The target is 23S rRNA (adenine(2030)-N(6))-methyltransferase RlmJ from Chromohalobacter beijerinckii.

Target sequence: MTHREASHLEAQALPDQTRRFYADGLAGLRASLPPTTPRLCVLIDPSYEIKQEYVDVATTLQAVSAKVRHAIVLIWYPLLPSGRHHDLLDAVQRSGVRKVWRSELLLHPPGDATHGMYGSGMLIFNPPWGVDTQLDDSLARVVRCLGGTATHTSQWWVPE

Starting minibinder sequence: MIKILKKIRKIYIEIDDDDDEEKKKIQDLIIKIVVRVVLKNDPKAKRGFIIVFSDDDDDDDLDKEIIEVIREV

This is the structural model for those sequences.
């Protein structure tokens, strides 16, 4: 029995409620695939402290979608005055990955913020049928509850 | 879905009460809405749910990125 075969199988067969610490959790995610389960949903929310992480998330989405074609991938990203989140959005468009829904909730217009996050964004790869409409309905209600300058926008960032 | 939503709450709400609380509350709300809608429309996905997130551990100088694997029946 080779060491490489045993390590590969263990990476693919993670137990329930497994917690791991990495310097790079995106690399760890990729190493754990494919899953043993018939369905996979991944939520990705790294720190975004490093400029490269925006591009690395897009690379990770590409790798996950290629290896587990039925996966649903949820990517959270901050809306920042610097516009760094566009590095992620642009990289996803260039990656060739399709069926990506984009939903953004703004607490206020970008010009009103001087230093901080002004909203939250979600990219959703391979959303189940109806999710786009249901999220629009739910987030419209959130915007009404928040009031003031809050808005919501959404679009197919990359259609199927 | 109960374990997944509890973990999300722990990540964003129950860890800290500092200056980032409002951002974390909005992040928690948005993520929980998305996860609820997705799992409502594909319930089998709760059996293979993975969360990759950053944990700022005060005992360590480096940010740690964590992978949580959750399988609900």
């Amino acid at each position: 029995m080779t060491h490489r075969e045993a390590s590969h199988l263990e990476a693919q067969a993670l137990p329930d409620q497994t917690r791991r610490f990495y310097a790079d959790g995106l690399a760890g995610l990729r190493a754990s695939l494919p899953p043993t389960t018939p369905r996979l949903c991944v939520l990705i929310d790294p720190s975004y402290e490093i400029k490269q992480e925006y591009v690395d998330v897009a690379t990770t989405l590409q790798a996950v979608s290629a290896k587990v074609r039925h996966a649903i991938v949820l990517i959270w990203y901050p809306l920042l005055p610097s516009g760094r989140h566009h590095d992620l959005l642009d990289a996803v468009q260039r990656s060739g990955v399709r069926k990506v829904w984009r939903s953004e909730l703004l607490l206020h217009p970008p010009g009103d913020a001087t230093h901080g996050m002004y909203g939250s964004g979600m990219l959703i790869f391979n959303p189940p049928w109806g999710v786009d409409t249901q999220l629009d309905d739910s987030l419209a209600r959130v915007v009404r509850c928040l009031g003031g300058t809050a808005t919501h926008t959404s679009q197919w960032w990359v259609p199927e | 879905m109960i374990k997944i939503l509890k973990k999300i709450r722990k990540i964003y709400i129950e860890i800290d009460d500092d200056d980032d609380e409002e951002k974390k509350k909005i992040q928690d709300l948005i993520i929980k809405i998305v996860v609820r809608v997705v799992l409502k429309n594909d319930p089998k996905a709760k059996r293979g749910f993975i969360i990759v997130f950053s944990d700022d551990d005060d005992d360590d100088d480096l940010d740690k990125e964590i992978i949580e694997v959750i399988r609900e029946v």

All structures and effects on binding described here are computed predictions, not measurements.

The first variant makes the binder edits V34F, I50Y, S54D and D55E, and predicted affinity is higher. In the binder's second helix, Phe34 keeps valine's contacts with target Met122, Ile124 and Leu135 and trades Leu74 for Trp101, Ser103 and Leu139. On the binder's strand, Tyr50 retains its backbone pairing and adds target Arg19 and Phe21. In the following loop, Asp54 gains a hydrogen bond to target Ser47, while Glu55 gives up a salt bridge with target Arg19. The rings may fill the surface more fully, but no edit is tested alone. This becomes the working design.

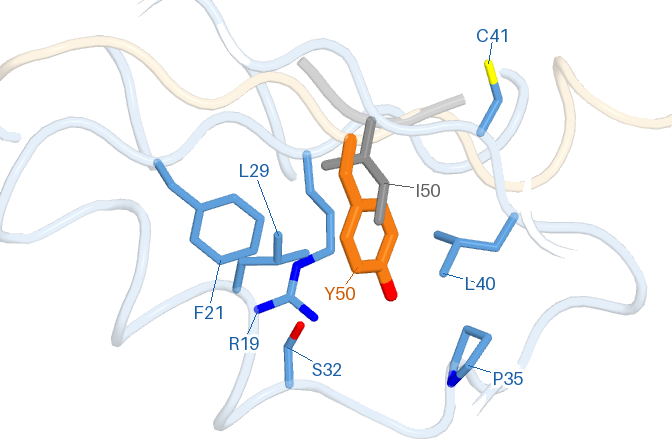
I50Y near target Arg19, Phe21, Leu29 and Leu40, with the old side chain in gray, the new one in orange and target residues in blue. In every panel, a dashed line is a polar contact in that particular model; the text goes by what most predictions agree on, which may be fewer bonds.

With F34Q, G48N, I51E and I67K, the modelled interface deteriorates sharply. The binder adopts a different pose, in which Gln34 leaves the hydrophobic pocket and hydrogen bonds to target Ser103 and Ser120. Binder position 48 loses its backbone bond to target Cys41, position 51 loses those to Arg19 and Phe21, and position 67 leaves Leu14. Polar groups at the formerly hydrophobic positions 34 and 51 are a plausible cause. The working design is unchanged.

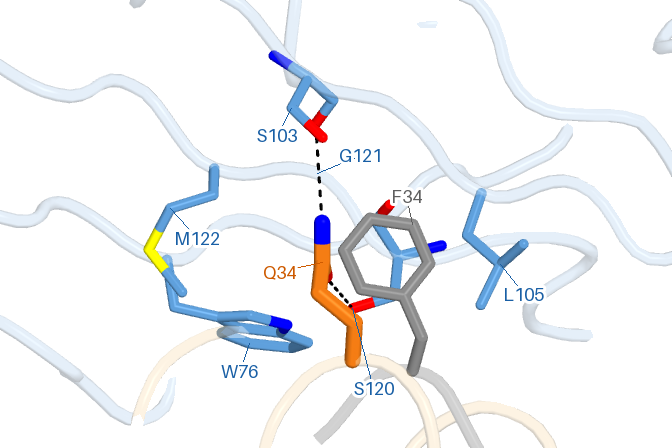
F34Q near target Ser103, Ser120 and Met122, with the old binder laid onto the new pose.

D63Y and R71K, both in the binder's fourth helix, give higher predicted affinity. Tyr63 stays against target Arg20 without the salt bridge that aspartate makes, and Lys71 rests on target Pro15, which arginine only grazes. An aromatic face can lie well along an arginine side chain, which may explain the gain, though Lys71 could contribute. Both edits join the working design.

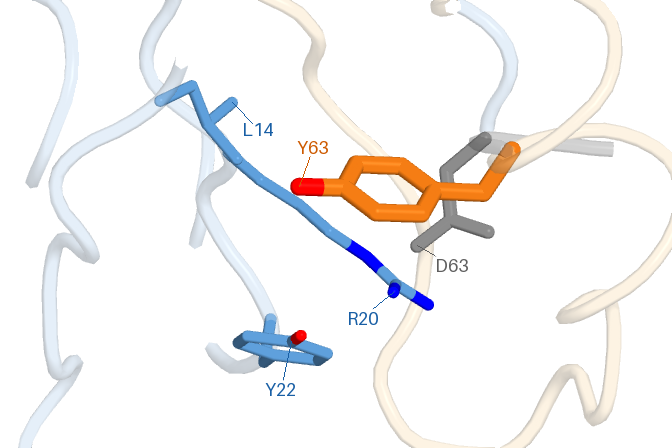
D63Y with target Leu14, Arg20 and Tyr22.

Predicted affinity is far lower with I26V, I30K, K44R and F49A. The binder cannot be placed reliably, so only the old contacts offer clues. In the working design, Ile26 meets target Leu107 and Leu146, Ile30 meets Leu105, Lys44 lies along Arg39, and Phe49 covers Cys41 and Leu43. Shrinking two hydrophobic side chains and putting a charge beside a leucine probably undermines both the helix and the strand contacts. The edits are dropped.

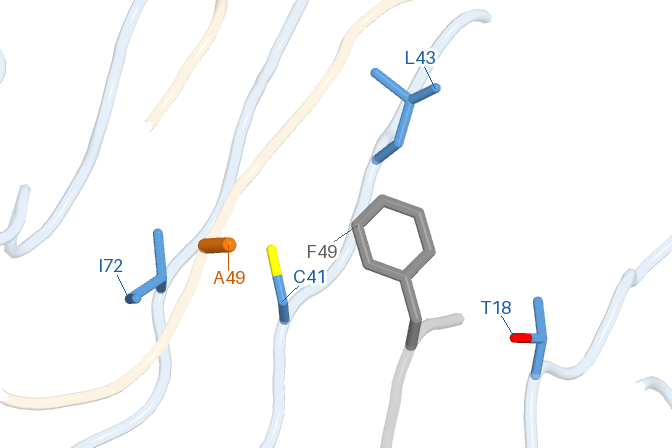
F49A near target Cys41, Leu43 and Ile72, with the variant laid onto the earlier design's pose.

The next variant carries I2E and R9K in the binder's first helix, and the modelled interface deteriorates. Neither old residue has a persistent partner, whereas Glu2 forms a salt bridge with target Arg141 and Lys9 touches target Cys145. Elsewhere, binder Asp28 comes near the like charge of target Asp45, and binder Phe34 loses target Trp101. These contacts do not clearly explain the decline, and the working design stays as it is.

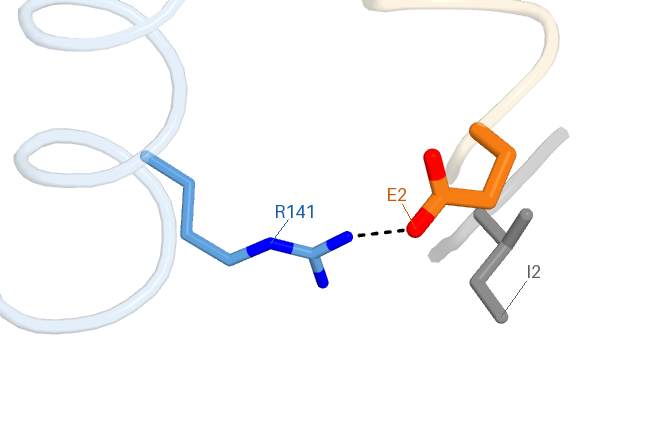
I2E beside target Arg141.

E55D and Y63D restore two starting residues, and predicted affinity is lower. Binder position 55 touches target Ala23 either way. Binder Asp63 regains its salt bridge with target Arg20 and adds a hydrogen bond to Tyr22. Together with the earlier D63Y variant, this suggests that a ring is worth more here than a charge pair, although each comparison includes a second edit. The working design keeps Glu55 and Tyr63.

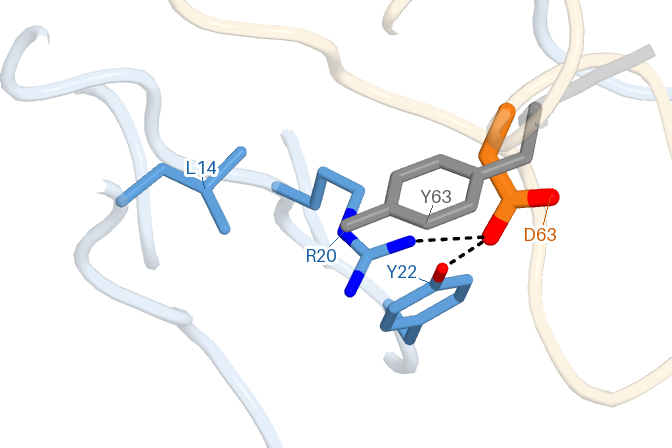
Y63D with target Leu14, Arg20 and Tyr22.

With Q27F, G48N, F53L and I67K, the modelled interface improves. In the binder's second helix, Gln27 touches only target Trp76, while Phe27 also reaches Leu107, Met117, Gly119 and Ser120. On the strand, Asn48 keeps glycine's backbone bond to target Cys41, adds hydrogen bonds to Thr37 and the Arg39 backbone, and lies against Pro35 and Leu40. Binder Leu53 gains target Arg20 and a backbone bond to Phe21, while Lys67 only brushes target Thr18.

A ring in a largely hydrophobic hollow and an amide beside exposed backbone are the likely gains. G48N and I67K also appear in the earlier variant that changes pose, which points to F34Q or I51E as the trouble there. All four edits enter the working design.

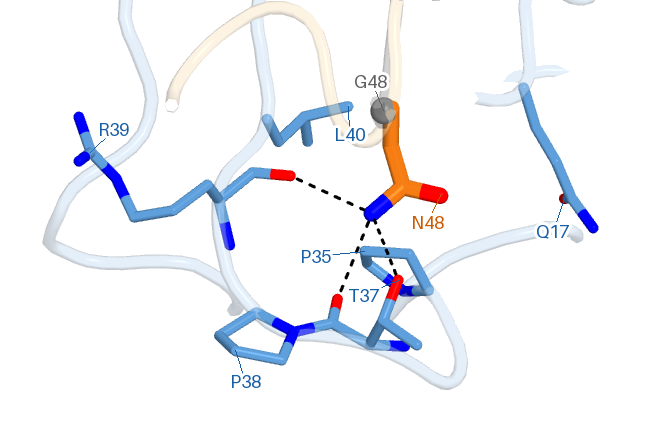
G48N among target Pro35, Thr37, Arg39 and Leu40.

L5M, F34V, N48M and V52N together give lower predicted affinity. Binder Met5 keeps leucine's partners, but Val34 retains only target Met122 and Leu135. Binder Met48 loses the hydrogen bonds to target Thr37 and Arg39, and Asn52 keeps its backbone pairing but loses target Leu29 and Ile44. The strand may suffer from having a nonpolar group at a polar site and the reverse, though the effects cannot be separated. None of the edits is kept.

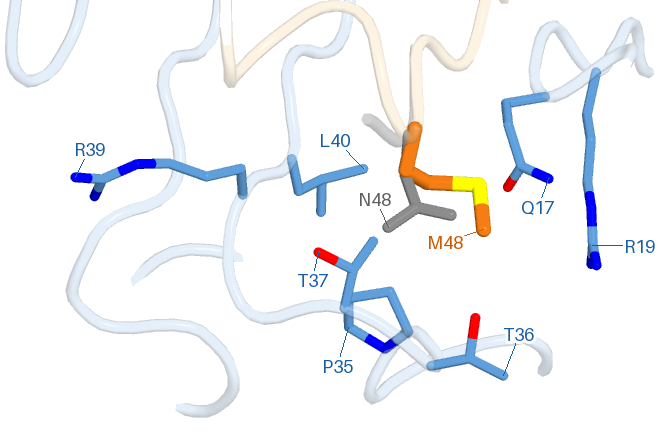
N48M among target Pro35, Thr37, Arg39 and Leu40.

The modelled interface deteriorates greatly with F49P, I51V, L53S and I66V. The pose changes, and none of the four binder positions holds a lasting contact. In the working design, Phe49, Ile51 and Leu53 pair with the backbone of target Gln17, Arg19 and Phe21, while Phe49, Ile51 and Ile66 gather around target Leu43. Proline lacks a backbone NH and fits poorly within a paired strand, making F49P the leading suspect. The variant is set aside.

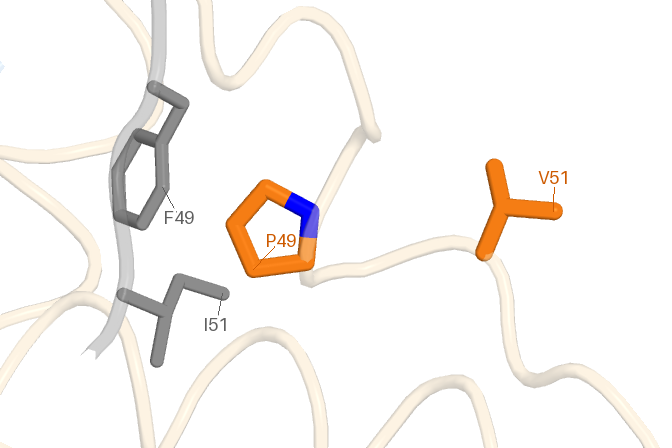
F49P and I51V, with the old binder laid onto the new pose.

For Y12S, K46Q, I66V and I70N, predicted affinity is much lower. Binder Ser12 still touches target Leu146, but offers far less surface than tyrosine, and binder Val66 no longer reaches target Leu43. Binder positions 46 and 70 only skim the target before and after. Reduced hydrophobic cover may be responsible, though the contact changes look modest for so large a drop. The working design stands.

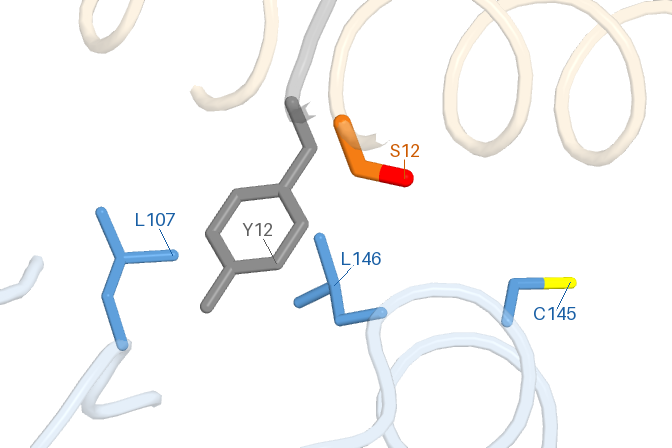
Y12S near target Leu107, Cys145 and Leu146.

Combining V38K, D42P, N48Q and D60E makes the modelled interface deteriorate severely, and no dependable pose emerges. In the working design, Val38 and Asp42 sit against target Ile72 and Pro128, Asp42 and Asp60 form salt bridges with target Arg39 and Arg20 respectively, and Asn48 bonds to the target loop around Thr37. Lysine would bring a charge into a nonpolar patch, proline could distort the binder's loop, and the longer side chains might misplace their polar groups. No edit carries forward.

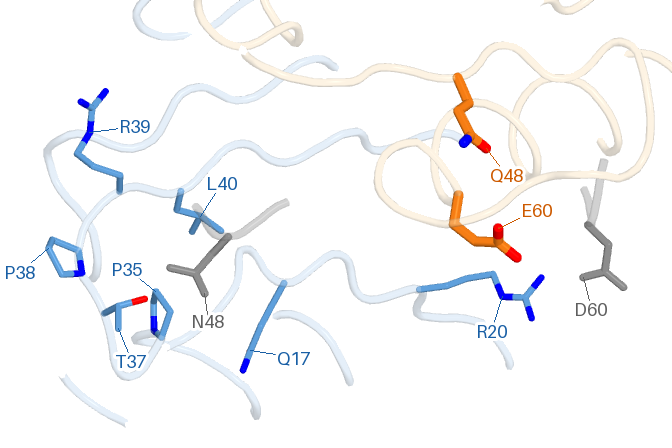
N48Q and D60E near target Arg20, Thr37 and Arg39, with the variant laid onto the earlier design's pose.

K23M, F27I, F34L and L53E leave predicted affinity far lower. Binder Met23 and Ile27 both lose target Met117, as does the unedited Asp20, and Ile27 also loses target Leu107 and Gly119. Binder Leu34 stays in its pocket, exchanging target Ser103 and Leu139 for Leu74. Binder Glu53 gains a salt bridge with target Arg20 but sits near the negative Asp45. Release of the target's Met117 loop is a plausible main cost. The edits are discarded.

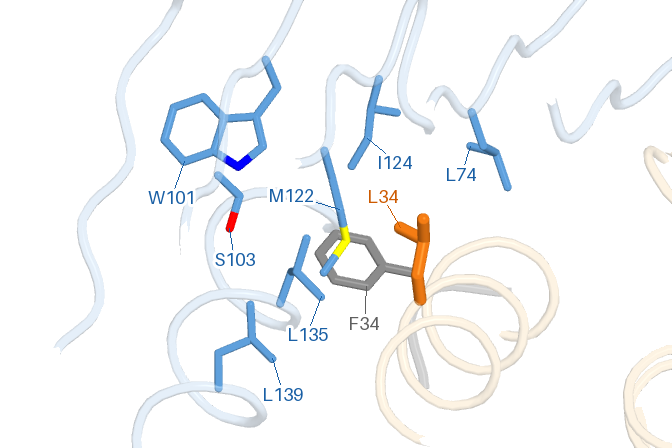
F34L among target Leu74, Met122, Ile124, Leu135 and Leu139.

With R9K, L53F, D54K and D59E, predicted affinity is about the same. Binder Lys9 adds a hydrogen bond to the backbone of target Cys145, and Phe53 keeps leucine's contacts. Binder Lys54 and Glu59 remove like-charge approaches to target Glu49 and Asp45, but binder Asp60 loses its salt bridge with target Arg20. These changes may cancel, or each may matter little. The working design is retained.

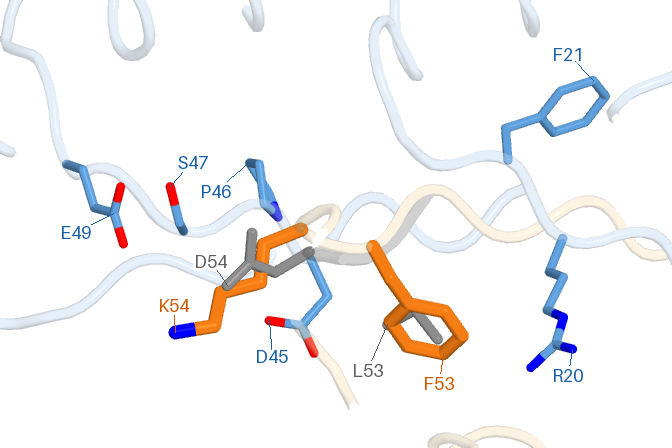
D54K and L53F near target Arg20, Asp45, Ser47 and Glu49.

The modelled interface deteriorates with D42V, R47D, D60E and K67P. Binder Val42 still touches target Ile72 and Pro128 but cannot form the salt bridge with Arg39. Binder Asp47 loses a backbone bond to target Gln17, Glu60 loses the salt bridge with target Arg20, and Pro67 picks up target Pro15. The lost polar links probably outweigh that new contact, and the edits are not adopted.

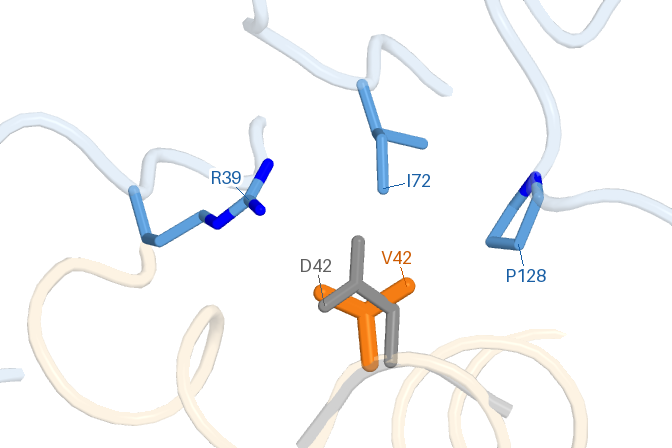
D42V with target Arg39, Ile72 and Pro128.

D18N, I33V, K44I and E55R leave the modelled interface essentially unchanged. Binder positions 18 and 33 make only glancing contact in either form. Binder Ile44 lies along target Arg39 as lysine does, and Arg55 loosens a contact with target Tyr22. These positions appear peripheral and tolerant. The working design stays the same.

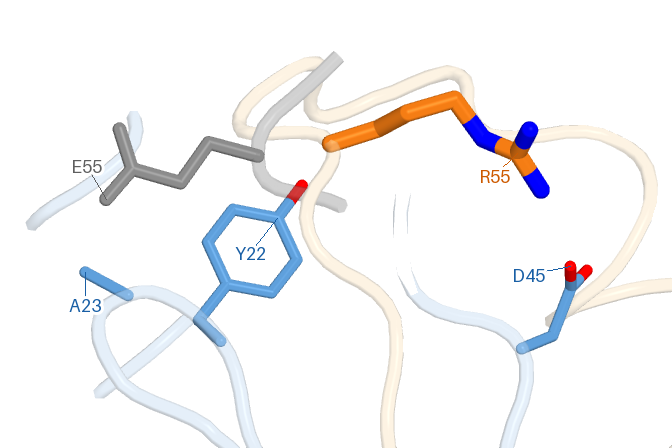
E55R near target Tyr22, Ala23 and Asp45.

For F34V and I70F, predicted affinity holds roughly steady. Binder Val34 keeps target Met122 and Leu135 and adds Leu74, but loses Ser103, Ile124 and Leu139. Binder Phe70 settles against target Asp16, whereas isoleucine only grazes Thr18. Either the pocket accepts a smaller hydrophobic residue or Phe70 compensates, so Phe34 cannot be called essential. Neither edit is carried forward.

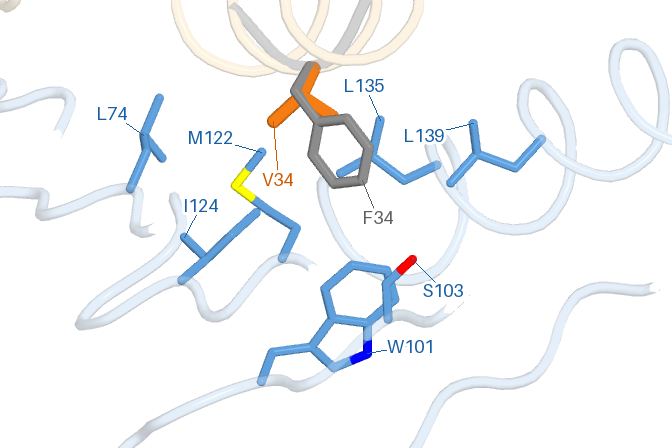
F34V among target Leu74, Met122, Ile124, Leu135 and Leu139.

The best design overall is the working design carrying Q27F, V34F, G48N, I50Y, F53L, S54D, D55E, D63Y, I67K and R71K. Its predicted affinity is far higher than that of the starting binder, and its interface is modelled with confidence.

Final sequence: MIKILKKIRKIYIEIDDDDDEEKKKIFDLIIKIFVRVVLKNDPKAKRNFYIVLDEDDDDDDLYKEIKEVIKEV

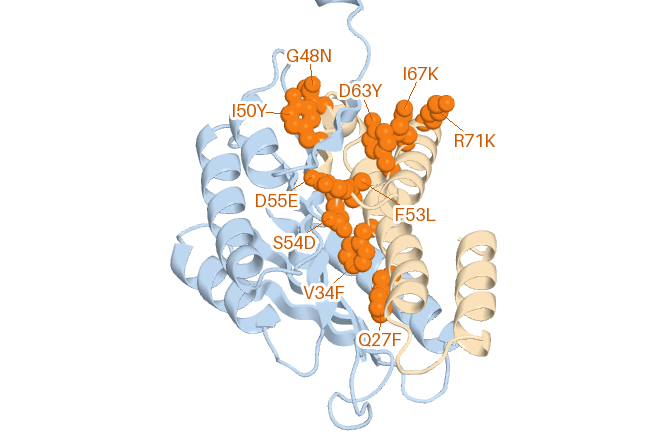
The whole final complex, with the target in pale blue, the binder in pale orange and side chains that differ from the start as orange spheres.

The predictions favor a binder that combines a hydrophobic helix face with a strand paired to the target on both edges, although grouped edits make each residue's role an inference. On the binder's second helix, they favor an aromatic ring at 27 between target Trp76 and Met117, with Asp20 and Lys23 holding the Met117 backbone. Binder positions 26, 30, 31, 34 and 38 are best kept nonpolar, with some apparent freedom of size at 34.

On the binder's strand, the favored pattern is asparagine at 48 for target Thr37 and Arg39, followed by hydrophobic or aromatic residues at 49 to 53. These pair with target Gln17 to Phe21 on one side and Cys41 to Asp45 on the other. Around this core, the predictions support binder Tyr12 on target Leu146, Ile66 on target Leu43, Tyr63 and Asp60 at target Arg20, and Asp42 at target Arg39.

The predictions disfavor charged or polar groups at the hydrophobic positions, proline in the strand, and trimming the side chains that cover target Leu43, Met117 and Leu146. An added salt bridge at the rim is no assurance of higher predicted affinity.